# Designing a minibinder against CsgH

The target is CsgH, a curli-like amyloid fiber formation chaperone from Sphingomonadaceae.

Target sequence: MIRTILPLIAGMMMTVSAHAAEPELKARILVEDAPNAAKRFVGYVTAQQPFEGRYELVGEKKGVAGNAKVKQAGVVKAAPHQLVRLSHLAFGSIAADDHYTIQLKIYRGKDLAAQDQIVK

Starting binder sequence: SLRRIERVTLILDLPAADPDDSDLVTFHVRIGGQPQRISLPFGGRAEITVDDAYDVAVSLADPSRKVRLRIEILYAPEN

A model of the two together, with the target as the first chain:
């Protein structure tokens, strides 16, 4: 969830103290270089409270050799402050002119609870 | 119709296992000329779509692993 900060001038500053500095649920995509110009994308989640839900990790590559899309999904169970490795995907070789996006979404029921994205 | 373009969708379903197995299972996937490597937790699912493809190959990265795997392959026009 993105929070809007409302700094008011009128001689009164409304300070919004939020958990924004330490989100309840954090999704993260780590990028690892692999041999032969491959790249590996690994989904992680951390939670401040016990969490159960689902994740989706979606990668798409568009390039001269063709297009590919990978969608992975599974269950998320995280203890508080646990770094949970969800899954990973790799494209075999990524050419300099190729374009790719990687998106990690974490759901609580039907609601999007956290996400991360890489666009190249 | 304007054109016939094959779009291949590979679906991998990895059945749930006992709670003690937290490892990821890694697959080597080749669809057309595009190799991918993916991993899944038990109970996980992957959908891999490649345009302008025809061949599909799937193997375990660790050939000594014994896993049950449900595989579906769908062919469809891209448009």
């Amino acid at each position: 969830m993105i929070r809007t900060i409302l700094p008011l001038i009128a001689g009164m500053m409304m300070t919004v103290s939020a958990h924004a500095a330490e989100p309840e649920l954090k999704a993260r995509i780590l990028v690892e270089d692999a041999p032969n110009a491959a790249k590996r994308f690994v989904g992680y989640v951390t939670a401040q409270q016990p969490f159960e839900g689902r994740y989706e990790l979606v990668g798409e590559k568009k390039g001269v050799a063709g297009n590919a899309k990978v969608k992975q999904a599974g269950v998320v169970k995280a203890a508080p402050h646990q770094l949970v490795r969800l899954s990973h995907l790799a494209f075999g070789s990524i050419a300099a002119d190729d374009h790719y996006t990687i998106q990690l979404k974490i759901y609580r029921g039907k609601d999007l609870a956290a996400q991360d994205q890489i666009v190249k | 119709s304007l054109r016939r373009i094959e779009r291949v969708t590979l679906i991998l379903d990895l059945p749930a296992a006992d709670p003690d197995d937290s490892d990821l299972v890694t697959f080597h996937v080749r669809i057309g000329g595009q190799p991918q490597r993916i991993s899944l937790p038990f109970g996980g699912r992957a959908e891999i779509t490649v345009d302008d493809a025809y061949d599909v190959a799937v193997s375990l990265a660790d050939p000594s692993r014994k896993v049950r795997l449900r595989i579906e392959i769908l062919y469809a026009p891209e448009n």

Every structure and every effect on binding described here comes from a computational prediction, not a measurement.

## Binder strands 3 and 4

With the starting design as the baseline, does the substitution G44I, in binder strand 4, compromise binding?

Result: Yes, predicted binding is compromised. G44 only grazes target A73 and G74, and with isoleucine there the binder has no reliable placement on the target. Glycine takes little room and allows unusual backbone angles, either of which may matter here. The baseline keeps G44.

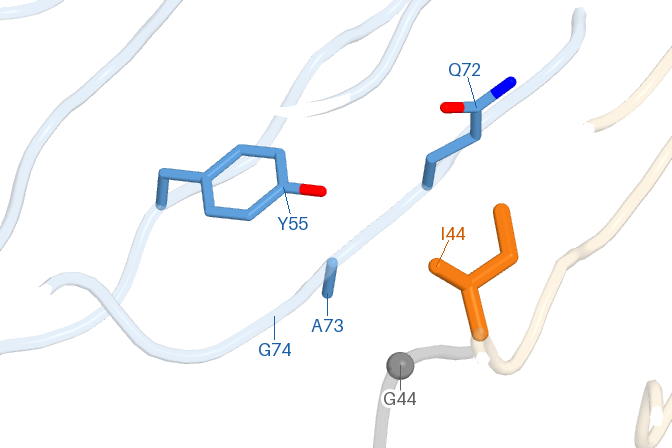
G44I beside target Y55, Q72, A73 and G74, with the old side chain in gray, the new one in orange and target residues in blue. These views use one predicted model apiece and draw its polar contacts as dashes; the text goes by what most predictions agree on, which may be fewer bonds.

What consequence does S39V, in strand 3, have for binding?

Result: Predicted binding becomes weaker. S39 pairs backbone to backbone with target H88, rests against it and forms further hydrogen bonds to its backbone and side chain. The valine variant yields no trustworthy model of the complex. Valine is branched and lacks a hydroxyl, so it probably suits this close polar fit poorly. S39 stays.

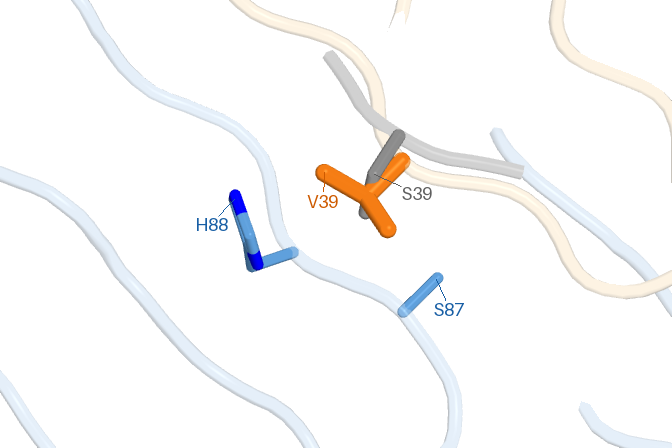
S39V with target S87 and H88.

Were the binder to carry T49D in strand 4, how would it fare against the baseline?

Result: Likely worse. T49 shares a backbone hydrogen bond with target K69, while the variant's position on the target is uncertain. An acid near a lysine looks attractive, but aspartate favors strands much less than threonine does, which may outweigh any attraction. T49 is retained.

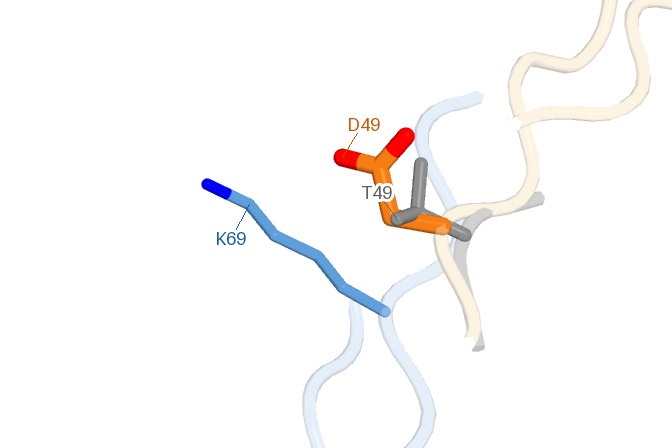
T49D with target K69.

Would I38T, in strand 3, make the binder worse or better at binding?

Result: Worse, by prediction. I38 lies against target L89, a contact between two hydrophobic side chains. Threonine keeps the branching but is smaller and polar, and the variant cannot be placed with confidence. This suggests a need for nonpolar bulk, and I38 stays.

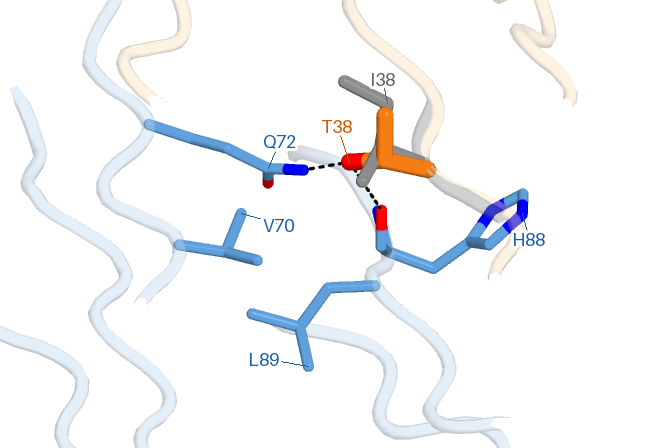
I38T among target V70, Q72, H88 and L89.

Does L40S, also in strand 3, compromise binding?

Result: Yes, predicted binding is severely compromised. L40 leans on target Q72, whereas the serine variant has no dependable bound arrangement. Even a polar residue such as glutamine offers a carbon-rich stem for packing, and serine is probably too short to cover it. The baseline is still the starting design.

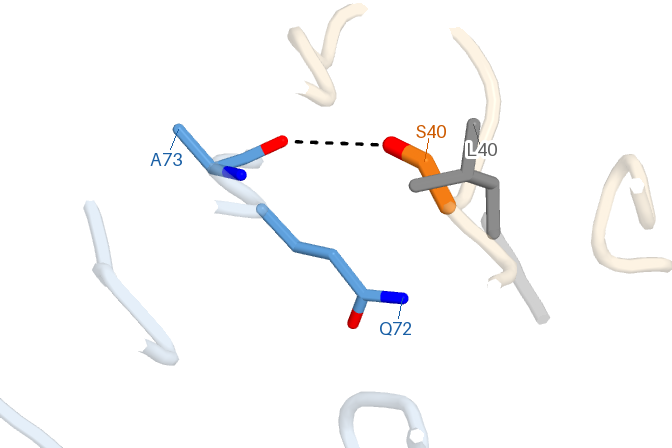
L40S with target Q72 and A73.

## Binder loops and the middle of the strands

What consequence does G33R, in the loop before strand 3, have for binding?

Result: Predicted binding becomes stronger. Neither glycine nor arginine makes a consistent contact with the target here, so the contacts do not explain the gain. G33R is carried forward into the baseline.

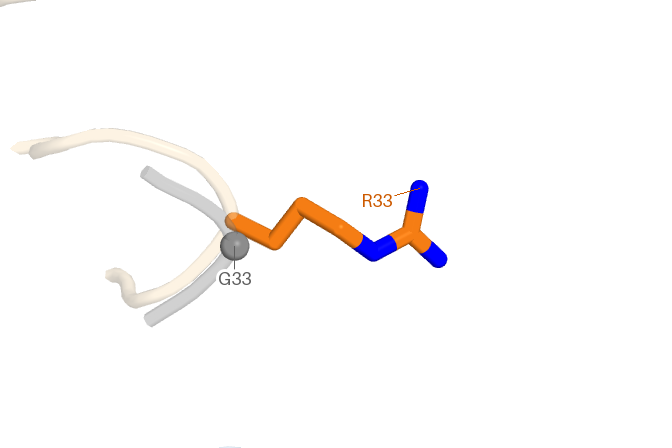
G33R, with no target residue near enough to be drawn.

Were the binder to carry S39T, how would it fare relative to this new baseline?

Result: Likely far worse. Threonine keeps serine's packing and backbone bonds with target H88 but loses the hydrogen bond to its side chain. Elsewhere, binder L24 parts from target R85 and S87, binder I38 leaves target L89, and binder R37 comes near the like charge of target R40. The extra methyl group may shift the fit, consistent with branched valine also faring poorly. S39 stays.

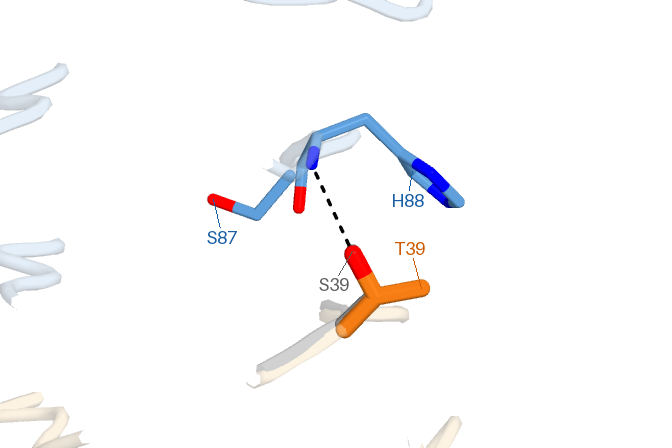
S39T with target S87 and H88.

Hypothetically, would A46V in strand 4 make binding worse or better?

Result: Much worse, in the prediction. A46 just brushes target K71 and Q72, and the valine variant has no convincing bound structure. There may be room for only a small side chain, although the contacts do not establish this. A46 is kept.

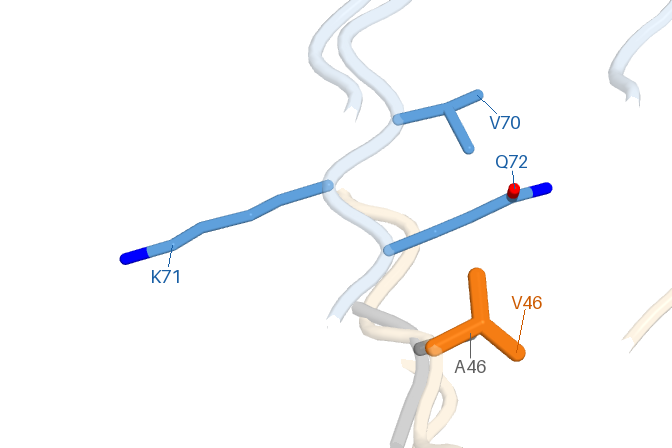
A46V near target V70, K71 and Q72.

Does V50F, further along strand 4, compromise binding?

Result: Yes, computed binding falls sharply. V50 sits against target A68, but with phenylalanine the binder's placement becomes unreliable. A large, rigid ring plausibly crowds the spot where the binder and target strands meet. V50 remains.

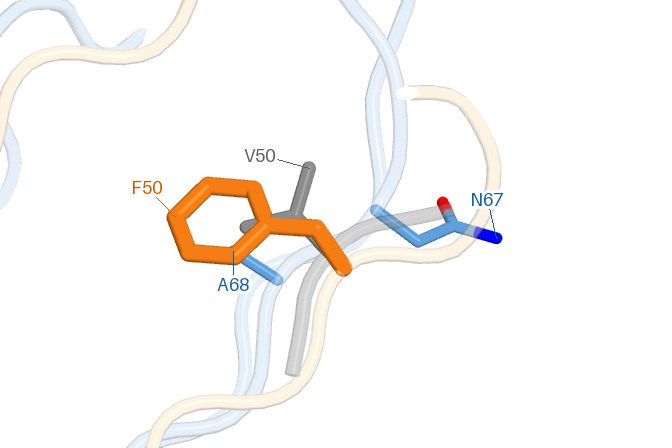
V50F with target N67 and A68.

What does the loop substitution L24A do to binding?

Result: Predicted binding becomes far weaker. In this baseline, L24 rests across target R85, L86 and S87. The alanine variant gives no well-defined complex, and a lone methyl group probably cannot reach across that patch. L24 is retained.

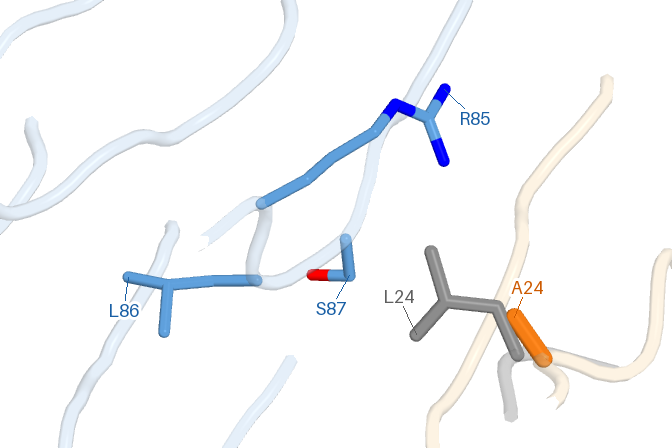
L24A with target R85, L86 and S87.

If the binder carried E47M in strand 4, how would it compare with the baseline?

Result: Likely worse. Glutamate and methionine both make the backbone hydrogen bond with target K71, so no lost contact accounts for the decline. A longer-range attraction between the acid and the lysine is one possible reason. E47 stays.

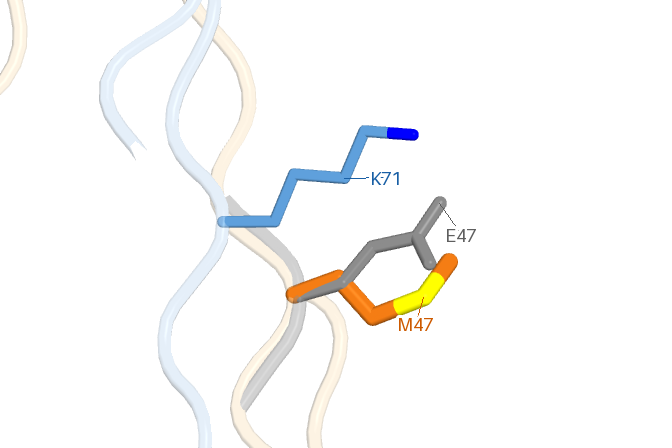
E47M with target K71.

## The start of strand 3 and the end of strand 4

Would Q36F, in strand 3, make this binder worse or better?

Result: Far better, by prediction. Q36 only skims target A68, V70, A90 and F91, whereas phenylalanine nestles against A68, V70 and F91. Covering this hydrophobic patch with a nonpolar side chain is the likely benefit. Binder Q34 and P35 also gain packing against target A65 and G92, respectively, though binder V50 loses its packing with target A68 and binder R37 approaches target R40. Q36F joins G33R in the baseline.

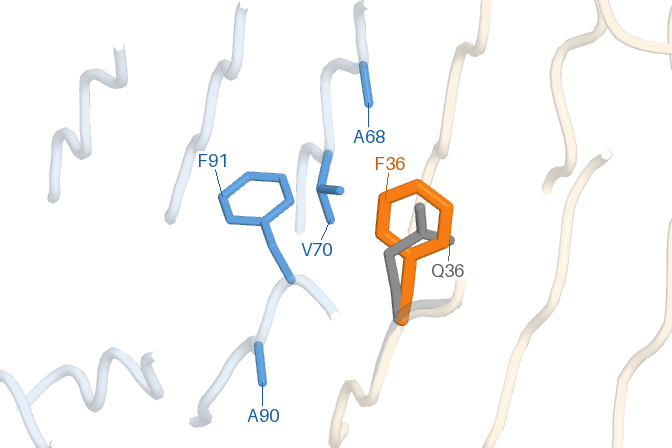
Q36F among target A68, V70, A90 and F91.

Does R37E, at the next position, compromise binding?

Result: It doesn't; it strengthens predicted binding. R37 holds a positive charge close to target R40. Glutamate replaces that pairing with a salt bridge, adds a hydrogen bond and packing with target H88, and keeps the backbone bond to target A90. These gains appear to outweigh binder L24's lost contact with target S87. The baseline becomes G33R/Q36F/R37E.

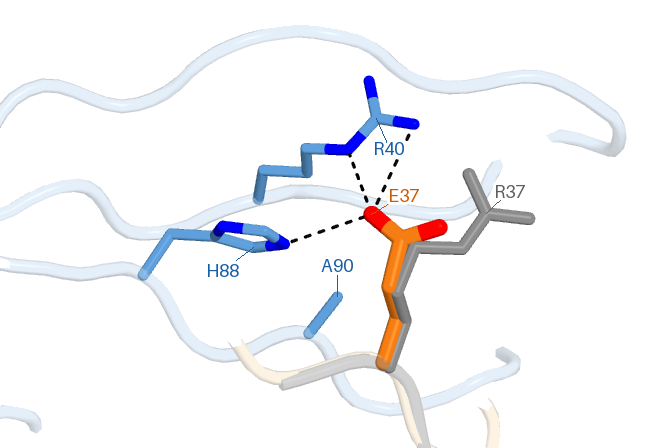
R37E with target R40, H88 and A90.

What consequence does P35R, early in strand 3, have for binding?

Result: Essentially none; predicted binding is about the same. Arginine gives up proline's packing against target G92 but preserves the backbone hydrogen bond to it, suggesting that the main chain matters more here. The baseline keeps P35.

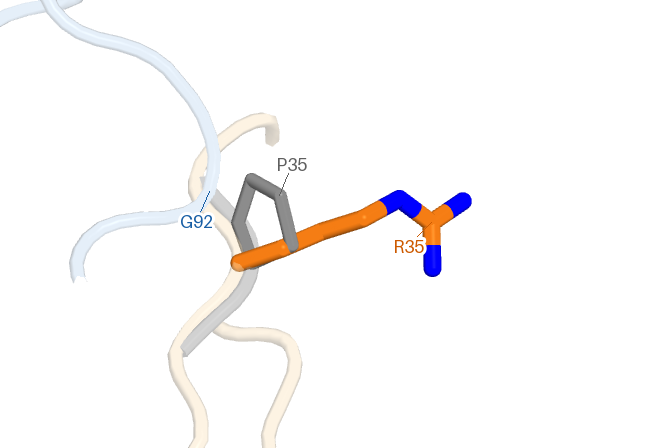
P35R with target G92.

Were the binder to carry D51T in strand 4, how would it fare?

Result: Likely worse than the baseline. Although D51 hydrogen-bonds to target N67 in the starting design, it makes only glancing contact in this baseline, as does threonine. The contacts leave the decline unexplained, and D51 stays.

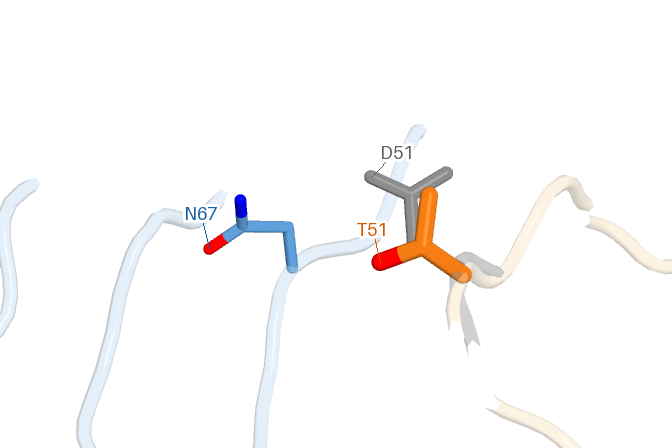
D51T with target N67.

Hypothetically, would F36L make binding worse or better?

Result: Neither; the two are predicted to bind about equally. Leucine keeps the packing with target F91 but not with A68 or V70. Binder Q34 trades its contacts with target A65, G66 and N67 for A68, binder V50 also meets A68, and binder D51 regains its backbone bond to N67. These adjustments may compensate for the smaller hydrophobic side chain. F36 remains in the baseline.

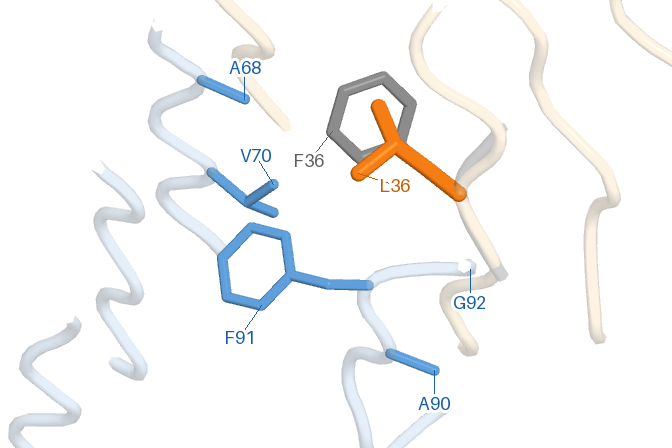
F36L among target A68, V70, A90, F91 and G92.

Does E37K compromise binding?

Result: Yes, modelled binding is weaker. Lysine retains the backbone bond to target A90 but loses the salt bridge with target R40 and the contacts with target H88. Both lysine and arginine rank below glutamate, which points to a preference for negative charge here. E37 is kept.

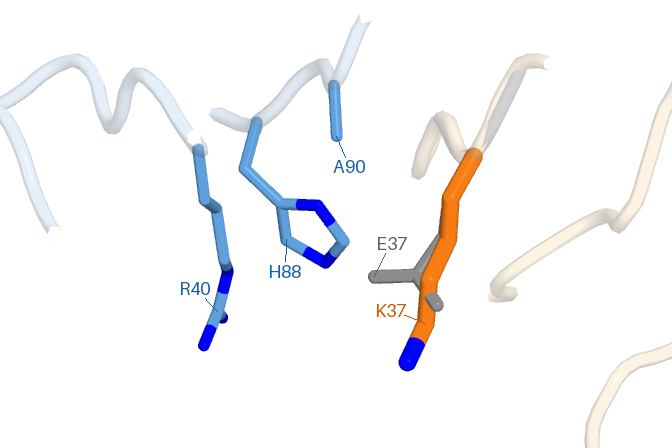
E37K with target R40, H88 and A90.

What effect does V50S have on binding?

Result: Predicted binding is roughly unchanged. In this baseline, valine and serine alike make only faint contact with target N67 and A68, while in the variant binder D51 gains hydrogen bonding and packing with N67. Together with V50F on an earlier baseline, this suggests that position 50 tolerates polarity more readily than bulk. V50 stays.

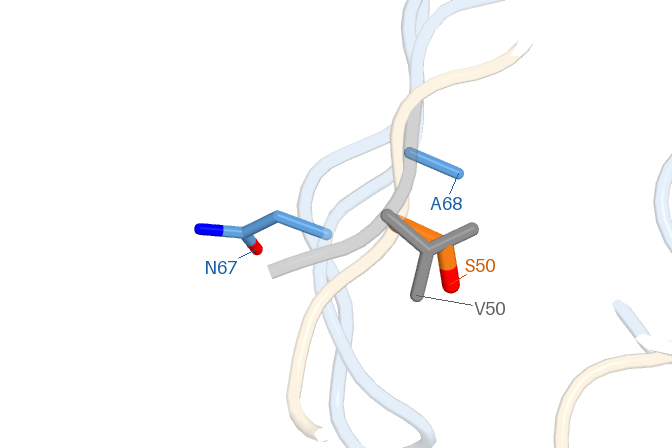
V50S with target N67 and A68.

## The whole interface

The best design in the series is G33R/Q36F/R37E. It is predicted to bind far better than the starting design, and its interface is modelled with confidence.

Final binder sequence: SLRRIERVTLILDLPAADPDDSDLVTFHVRIGRQPFEISLPFGGRAEITVDDAYDVAVSLADPSRKVRLRIEILYAPEN

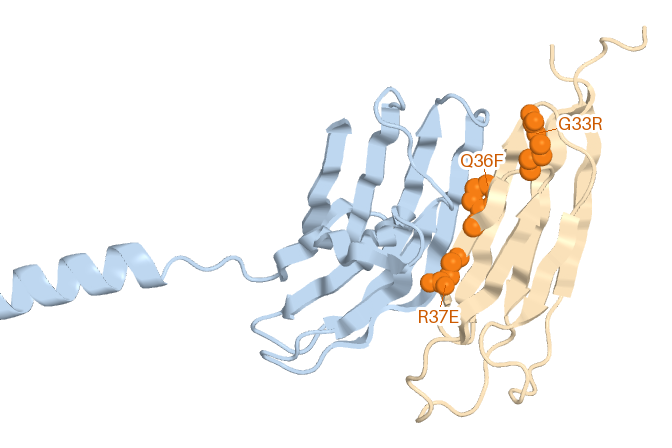
The whole final complex, with the target in pale blue, the binder in pale orange and the G33R/Q36F/R37E side chains as orange spheres.

The predictions favor a binder that pairs its backbone with two stretches of CsgH. In strand 3, binder P35, E37 and S39 bond to target G92, A90 and H88. In strand 4, binder R45, E47 and T49 bond to target A73, K71 and K69.

On that frame, they favor hydrophobic side chains at several binder positions: phenylalanine or leucine at 36 against target F91, isoleucine at 38 against L89, leucine at 40 against Q72, and leucine at 24 against R85 and L86. The preferred polar residues are glutamate at 37, facing target R40, and serine at 39, facing target H88. Binder R33, E47 and D51 also rank above the alternatives tried, for reasons the contacts leave open, while position 35 accepts arginine and position 50 accepts serine.

The predictions argue against added bulk at binder positions 44, 46 and 50, smaller side chains at 24, 38 and 40, valine or threonine at 39, aspartate at 49, and positive charge at 37.